User: What chemical problem does a binder face on WcaF, a putative bacterial acetyltransferase of colanic acid biosynthesis? The design is a 66-residue minibinder.

Target sequence: MNTQEREHQLPRTTDVRHRFPLRIQVARVIWGIAFVLFYRPFAIRLFRKWRVLILRLFGAKVSWSATIHSNVKIWAPWNLEVGPFSCIGPEVDCYNQGKIVIGANSTISQKVYLCASSHDYTSPSHPLTLNPISIGSRVWVAADAFVGPGVMIDDGVVVGARAVVVKSLDSWKVFAGNPCKFVKERKFI

Starting binder: QSFFGFSEEDFEEMKEFFEEQGLSEEDFEEADPEYLSFYAEQGIEAYENGNKEQAFFLMYQAYLQQ

Modelled complex:
């Protein structure tokens, strides 16, 4: 077996690392520094608008009336949109390699994981896929829920605690469980 | 007798509201009650802004975690 045959038979070092453009890599480093210095330390209610300002300076479309806790992980502020009076609770992970959009008067409770990316299992290299998440208005996502890539949660949906949401959810309904399933229609009040 | 300015009657109203939505106390259970004050403060703010529904979700969640 010659050297060329051995090299051909060796597993290829496929580039399994996803690579974002250099400008994005640099922006993420700068954001990481700003988060530690100018966002996370400013936790009390007095600094709510300060936190919104910092996010907007990094390209987020966040309403001045929104509340986003100081310890929310945000992968990329430029991929985040949050409407008026919406609230993102502590330890939420906005894993927004793809875009995350949240409407008005919605609440994302503590430790919710919003995953706007995945890997293509049908490809040998399992390349990164960017799948945006859309959450409507008057939505409640209860604690520790998981929202998977490409999910659209329409207006007025309630997602129960610890639910695993991997399919889009129709408006004005309650869903719960793992896997997430329809529970009940919401009644007009 | 009040919790952040809300009476026991207020919380009974919230409980009834959520039962009409098909939600039980188990659907609101928080994994980490250390954030109780955050939810209560946001609930008060939502209530003051006229967002009664959001206020109920936030305040009832805080109440159940005490």

Model: It must cover a mixed surface of strands and loops, where nonpolar patches lie among polar groups and basic side chains. Covering the patches displaces water, but any polar group buried along the way needs a new partner.

In the starting model, binder helix 1 lies by the target's C-terminal tail, helix 2 crosses the region around target Pro90, and helix 3 covers target Trp140. All structures and binding outcomes here are computational predictions, and none has been measured.

User: What does E53D do in helix 3?

Model: It is predicted to boost binding. Binder Glu53 forms salt bridges with target Arg138 and Arg186. The shorter Asp53 keeps the Arg186 bridge, gives up Arg138 and rests against target Phe188. Elsewhere, binder Glu20 gains a salt bridge to target Lys187, so the shorter acid may let the binder settle better against the tail. This variant becomes the parent, the design against which further changes are compared.

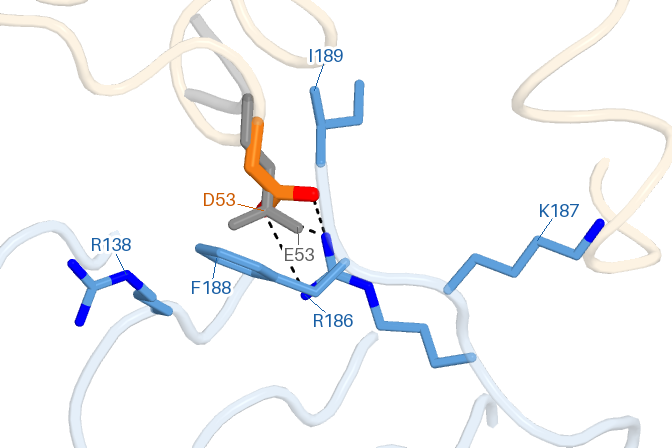
E53D, with the old side chain in gray, the new one in orange and target residues in blue, including Arg138, Arg186 and Phe188. Dashes in these pictures mark polar contacts in a single prediction; the text counts only contacts that most of the models share.

User: What about L58N, in the same helix?

Model: This variant ranks lower than the parent. Binder Leu58 sits against target Cys87 and Thr107, whereas Asn58 trades that packing for a hydrogen bond to Thr107. The bond probably fails to repay the lost nonpolar contact and the cost of pulling an amide out of water.

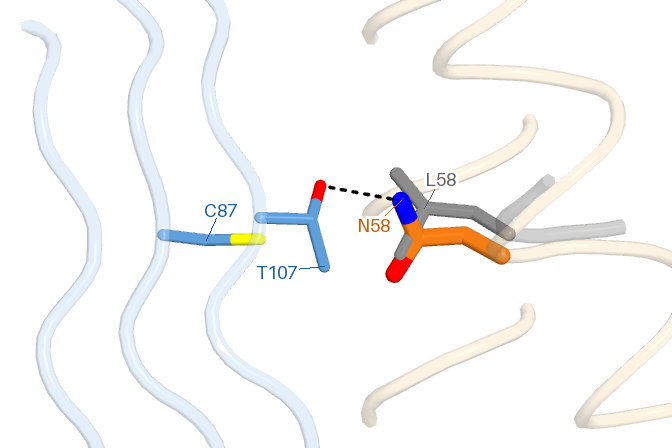
L58N beside target Cys87 and Thr107.

User: How does K52W fare?

Model: It is expected to hurt. Binder Lys52 already leans on target Ile189, and the much larger tryptophan finds no additional partner. Meanwhile binder Phe57 loses contact with target Arg186, suggesting that the bulk disturbs the fit of helix 3.

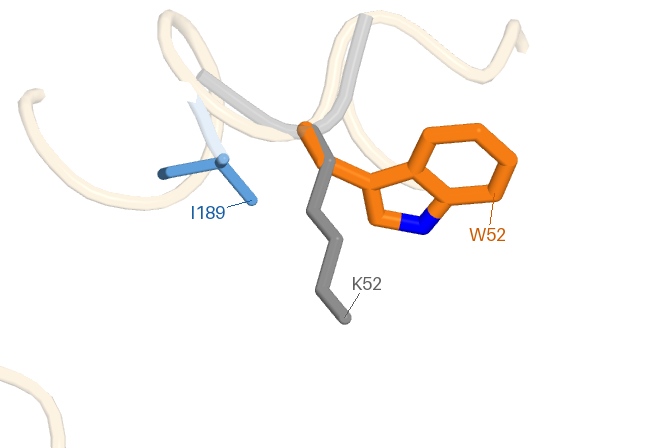
K52W with target Ile189.

User: And F28Y, in the loop after helix 1?

Model: The change is predicted to diminish binding. Binder Phe28 only grazes target Trp140 and Ala161. Tyr28 brushes just Ala161, and its hydroxyl makes no hydrogen bond to the target. Binder Leu23 also leaves target Val158, so the cost may come from a repositioned loop.

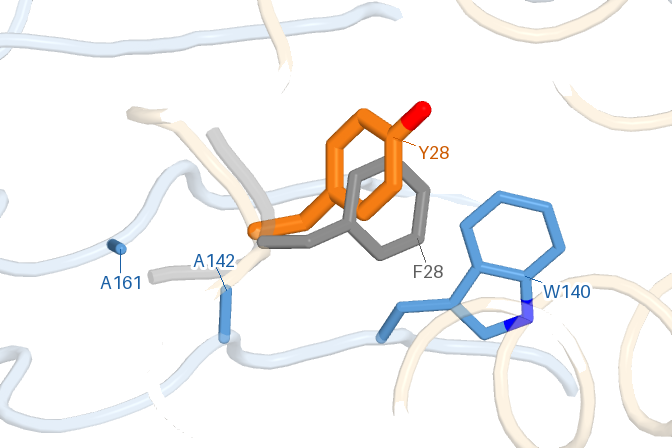
F28Y near target Trp140, Ala142 and Ala161.

User: What happens with Y35R in helix 2?

Model: It is predicted to destabilize the complex considerably. Binder Tyr35 lies against target Pro90 and Glu91 and hydrogen-bonds to Asn71 and Glu91. Arginine retains only the Pro90 contact, forming no salt bridge despite the nearby acid. A rigid ring tipped with a hydroxyl seems to suit this spot better than a flexible cation.

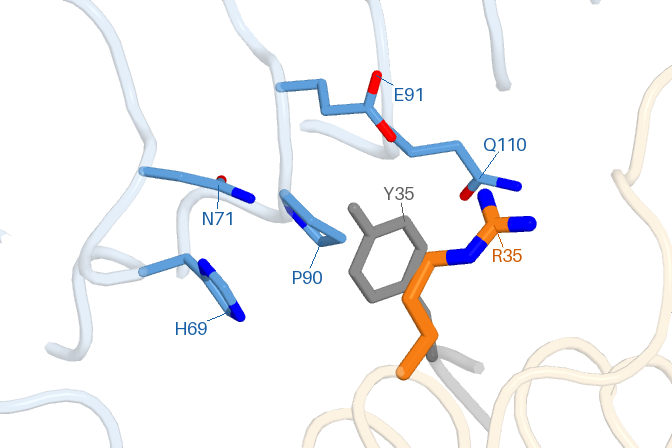
Y35R among target His69, Asn71, Pro90, Glu91 and Gln110.

User: How does Q54T in helix 3 compare?

Model: It ranks far lower. Binder Gln54 hydrogen-bonds to the backbone of target Phe85 and to Asn105 and Thr107. Threonine keeps only the Asn105 bond, and the binder shifts position, breaking the salt bridge from its Glu20 to target Lys187. Threonine is polar too, but apparently lacks the reach to tie these groups together.

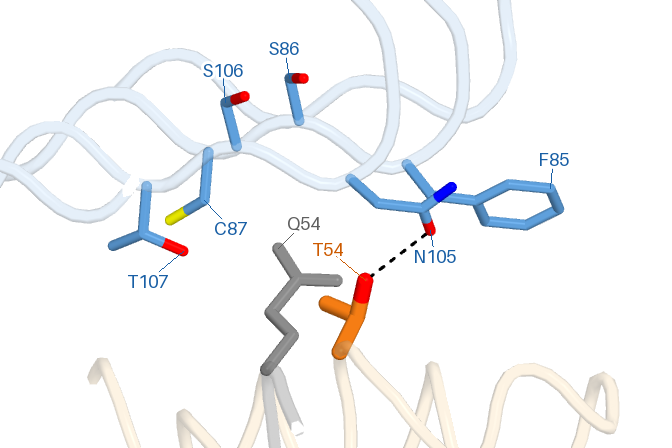
Q54T with target Phe85, Asn105, Thr107 and their neighbors.

User: What is the effect of Q21R in helix 1?

Model: It is expected to hurt substantially. Binder Gln21 nestles against target Arg186 and Lys187, hydrogen-bonding to Arg186 and the Lys187 backbone. Arg21 loses Arg186, makes a backbone-to-backbone bond with Lys187 and lies against Ile189. Neighboring binder Glu20 loses its bonds to target Lys184 and Lys187. A positive charge is plausibly unwelcome on this basic stretch.

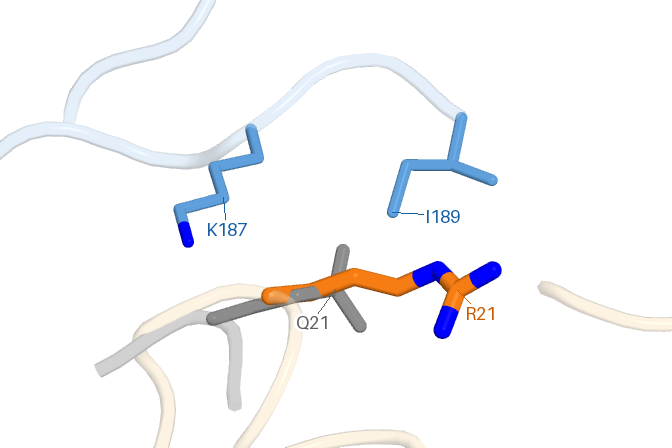
Q21R near target Lys187 and Ile189, with the old binder overlaid on the new pose.

User: And F57L in helix 3?

Model: The swap is predicted to diminish binding sharply. Binder Phe57 spans target Trp140, Val158 and Arg186. Leucine still meets Trp140 and picks up Thr107, but no longer reaches Val158 or Arg186. Being hydrophobic appears insufficient here, since the broad ring covers a patch that leucine cannot.

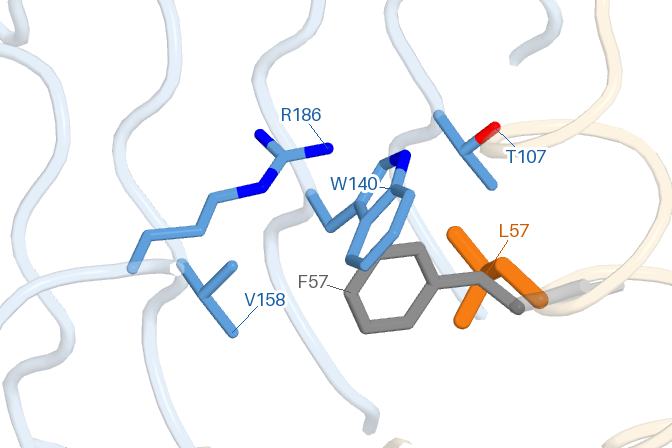
F57L with target Thr107, Trp140, Val158 and Arg186.

User: What does D53V do?

Model: This variant falls far below the parent in the ranking. Valine replaces the Arg186 salt bridge and Phe188 contact of binder Asp53 with packing on target Ile189, which binder Lys52 and Phe56 no longer touch. Together with E53D, this suggests that the position needs negative charge as well as a short side chain.

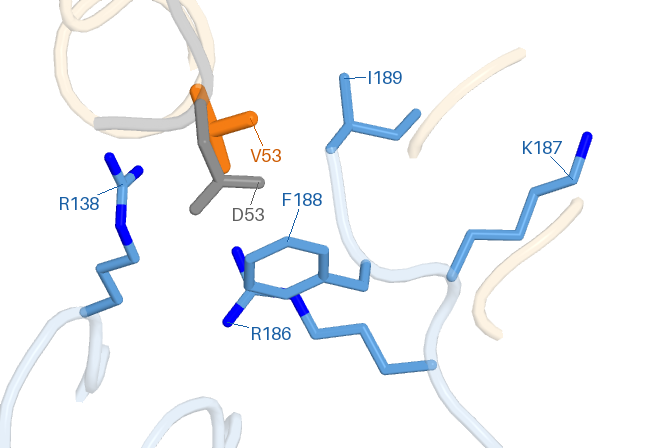
D53V beside target Arg138 and the stretch from Arg186 to Ile189.

User: How about F17Y in helix 1?

Model: It is predicted to destabilize the complex. Binder Phe17 rests on target Lys187 and Ile189, while tyrosine keeps only Ile189. The binder moves, and its Glu20 loses hold of target Lys184 and Lys187. The added hydroxyl gains no bond to the target and may be hard to accommodate in the parent's arrangement.

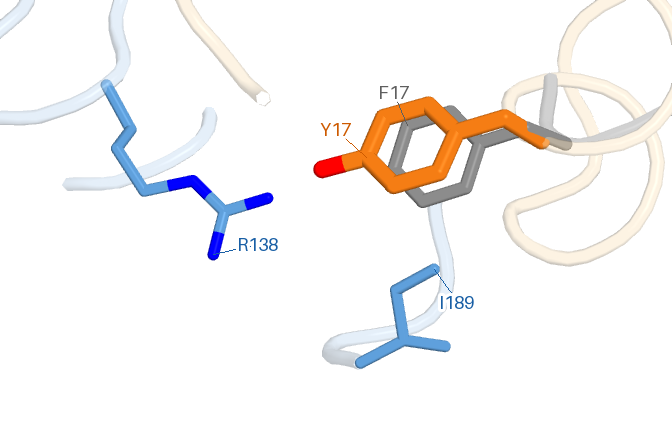
F17Y near target Arg138 and Ile189, with the old binder overlaid on the new pose.

User: What comes of L58Q?

Model: It is expected to hurt a great deal. Like asparagine, glutamine at binder position 58 hydrogen-bonds to target Thr107 but gives up leucine's packing on Cys87 and Thr107. Binder Phe57 also loses target Val158. With amides of both lengths ranking lower, the position seems to prefer a nonpolar side chain.

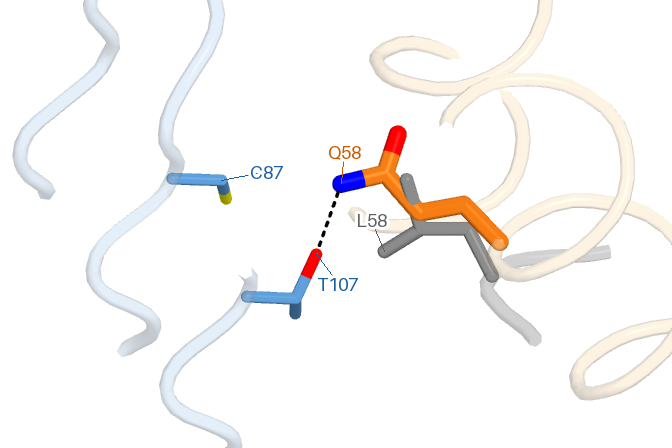
L58Q beside target Cys87 and Thr107.

User: And E29G, in the loop after helix 1?

Model: This change is predicted to stabilize the complex. Binder Glu29 touches target Ala143 and Arg162 and forms a salt bridge with the latter, but it also sits close to the negatively charged Asp144. Glycine drops both the bridge and the repulsion, only skimming Ala143, Ala161 and Arg162.

Relief of that repulsion, or greater backbone freedom, may explain the gain. Helix 2 also adjusts: binder Tyr35 loses its bond to target Asn71 but meets Gln110, and binder Tyr39 meets target Ser109. The new parent carries both E53D and E29G.

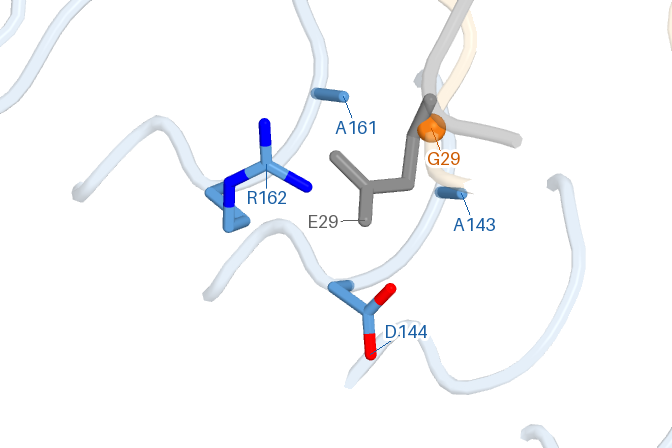
E29G with target Ala143, Asp144, Ala161 and Arg162.

User: What does L23V do in that loop?

Model: Predicted binding is essentially unchanged. Binder Leu23 contacts target Val158 and Val174, and the smaller valine keeps only Val174. Binder Asp27 gains contact with target Gly160, which may offset the loss. The parent keeps leucine.

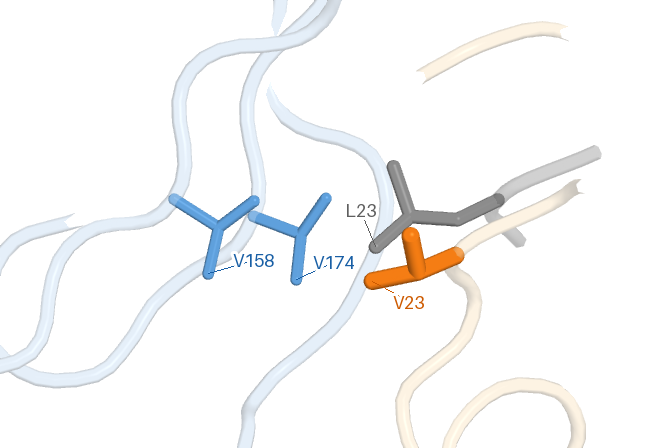
L23V with target Val158 and Val174.

User: How does Y39R in helix 2 fare?

Model: It ranks much lower. Binder Tyr39 lies against target Ser109 and Gln110 and hydrogen-bonds to both the backbone and side chain of Gln110. Arginine retains the side-chain bond but loses the backbone bond and the packing. As at binder position 35, it seems unable to replace tyrosine's combination of flat surface and well-placed hydroxyl.

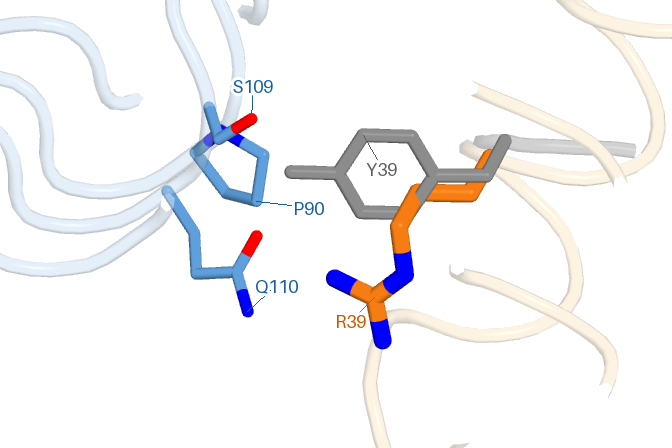
Y39R near target Pro90, Ser109 and Gln110.

User: What about E26W, in the loop after helix 1?

Model: The substitution is predicted to diminish binding. Binder Glu26 has only glancing contact with target Ala161 and Arg162. Trp26 hydrogen-bonds to Arg162 through its backbone, but its ring finds nothing on the target to pack against. The contacts do not clearly explain the drop, though losing an acid near arginine could contribute.

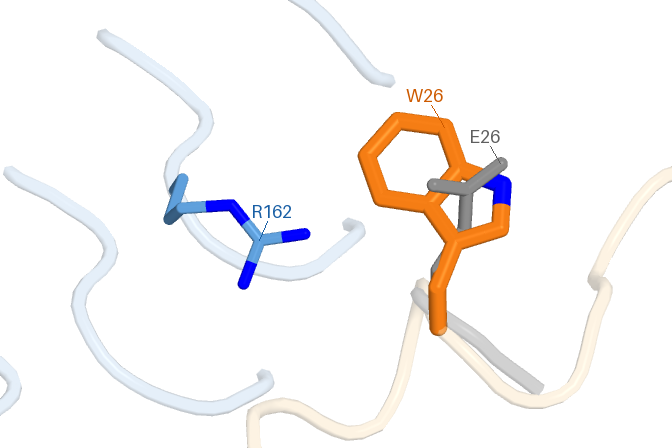
E26W beside target Arg162.

User: Which design comes out best overall?

Model: The one combining E53D and E29G. It ranks far higher than the starting binder, and its interface is predicted with confidence.

Final binder: QSFFGFSEEDFEEMKEFFEEQGLSEEDFGEADPEYLSFYAEQGIEAYENGNKDQAFFLMYQAYLQQ

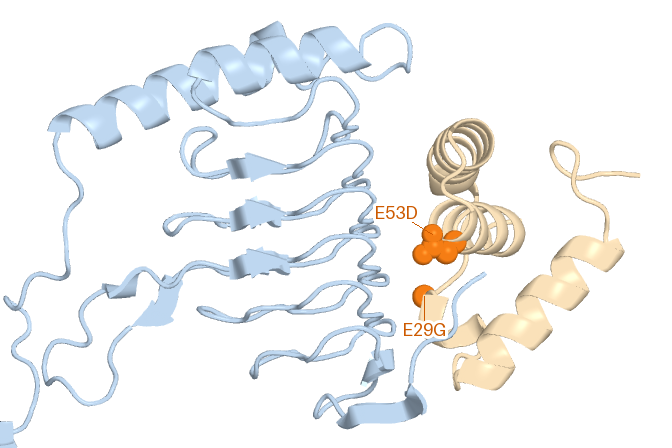
The final complex, with the target in pale blue, the binder in pale orange and the side chains that differ from the start as orange spheres.

User: What does this target want from a binder?

Model: The predictions favor aromatic rings at several binder positions: Phe57 across target Trp140, Val158 and Arg186, Phe17 on Lys187 and Ile189, and Tyr35 and Tyr39 for packing and hydrogen bonding around Pro90, Glu91 and Gln110. Binder Phe38 and Gln42 also sit in the interface, but their roles are untested.

Among polar groups, they favor a short acid at binder position 53 facing target Arg186, Gln54 reaching target Phe85, Asn105 and Thr107, and neutral Gln21 against the basic tail. Binder position 58 does best with leucine, position 23 accepts leucine or valine, and position 29, near target Asp144, prefers glycine to glutamate.

They disfavor arginine at binder positions 21, 35 and 39, amides at 58, added hydroxyls at 17 and 28, and tryptophan at 26 and 52. An extra salt bridge is no guarantee either: binder Asp53 pairs with target Arg138 in several lower-ranking variants, while both favorable changes give up a bridge at the altered position.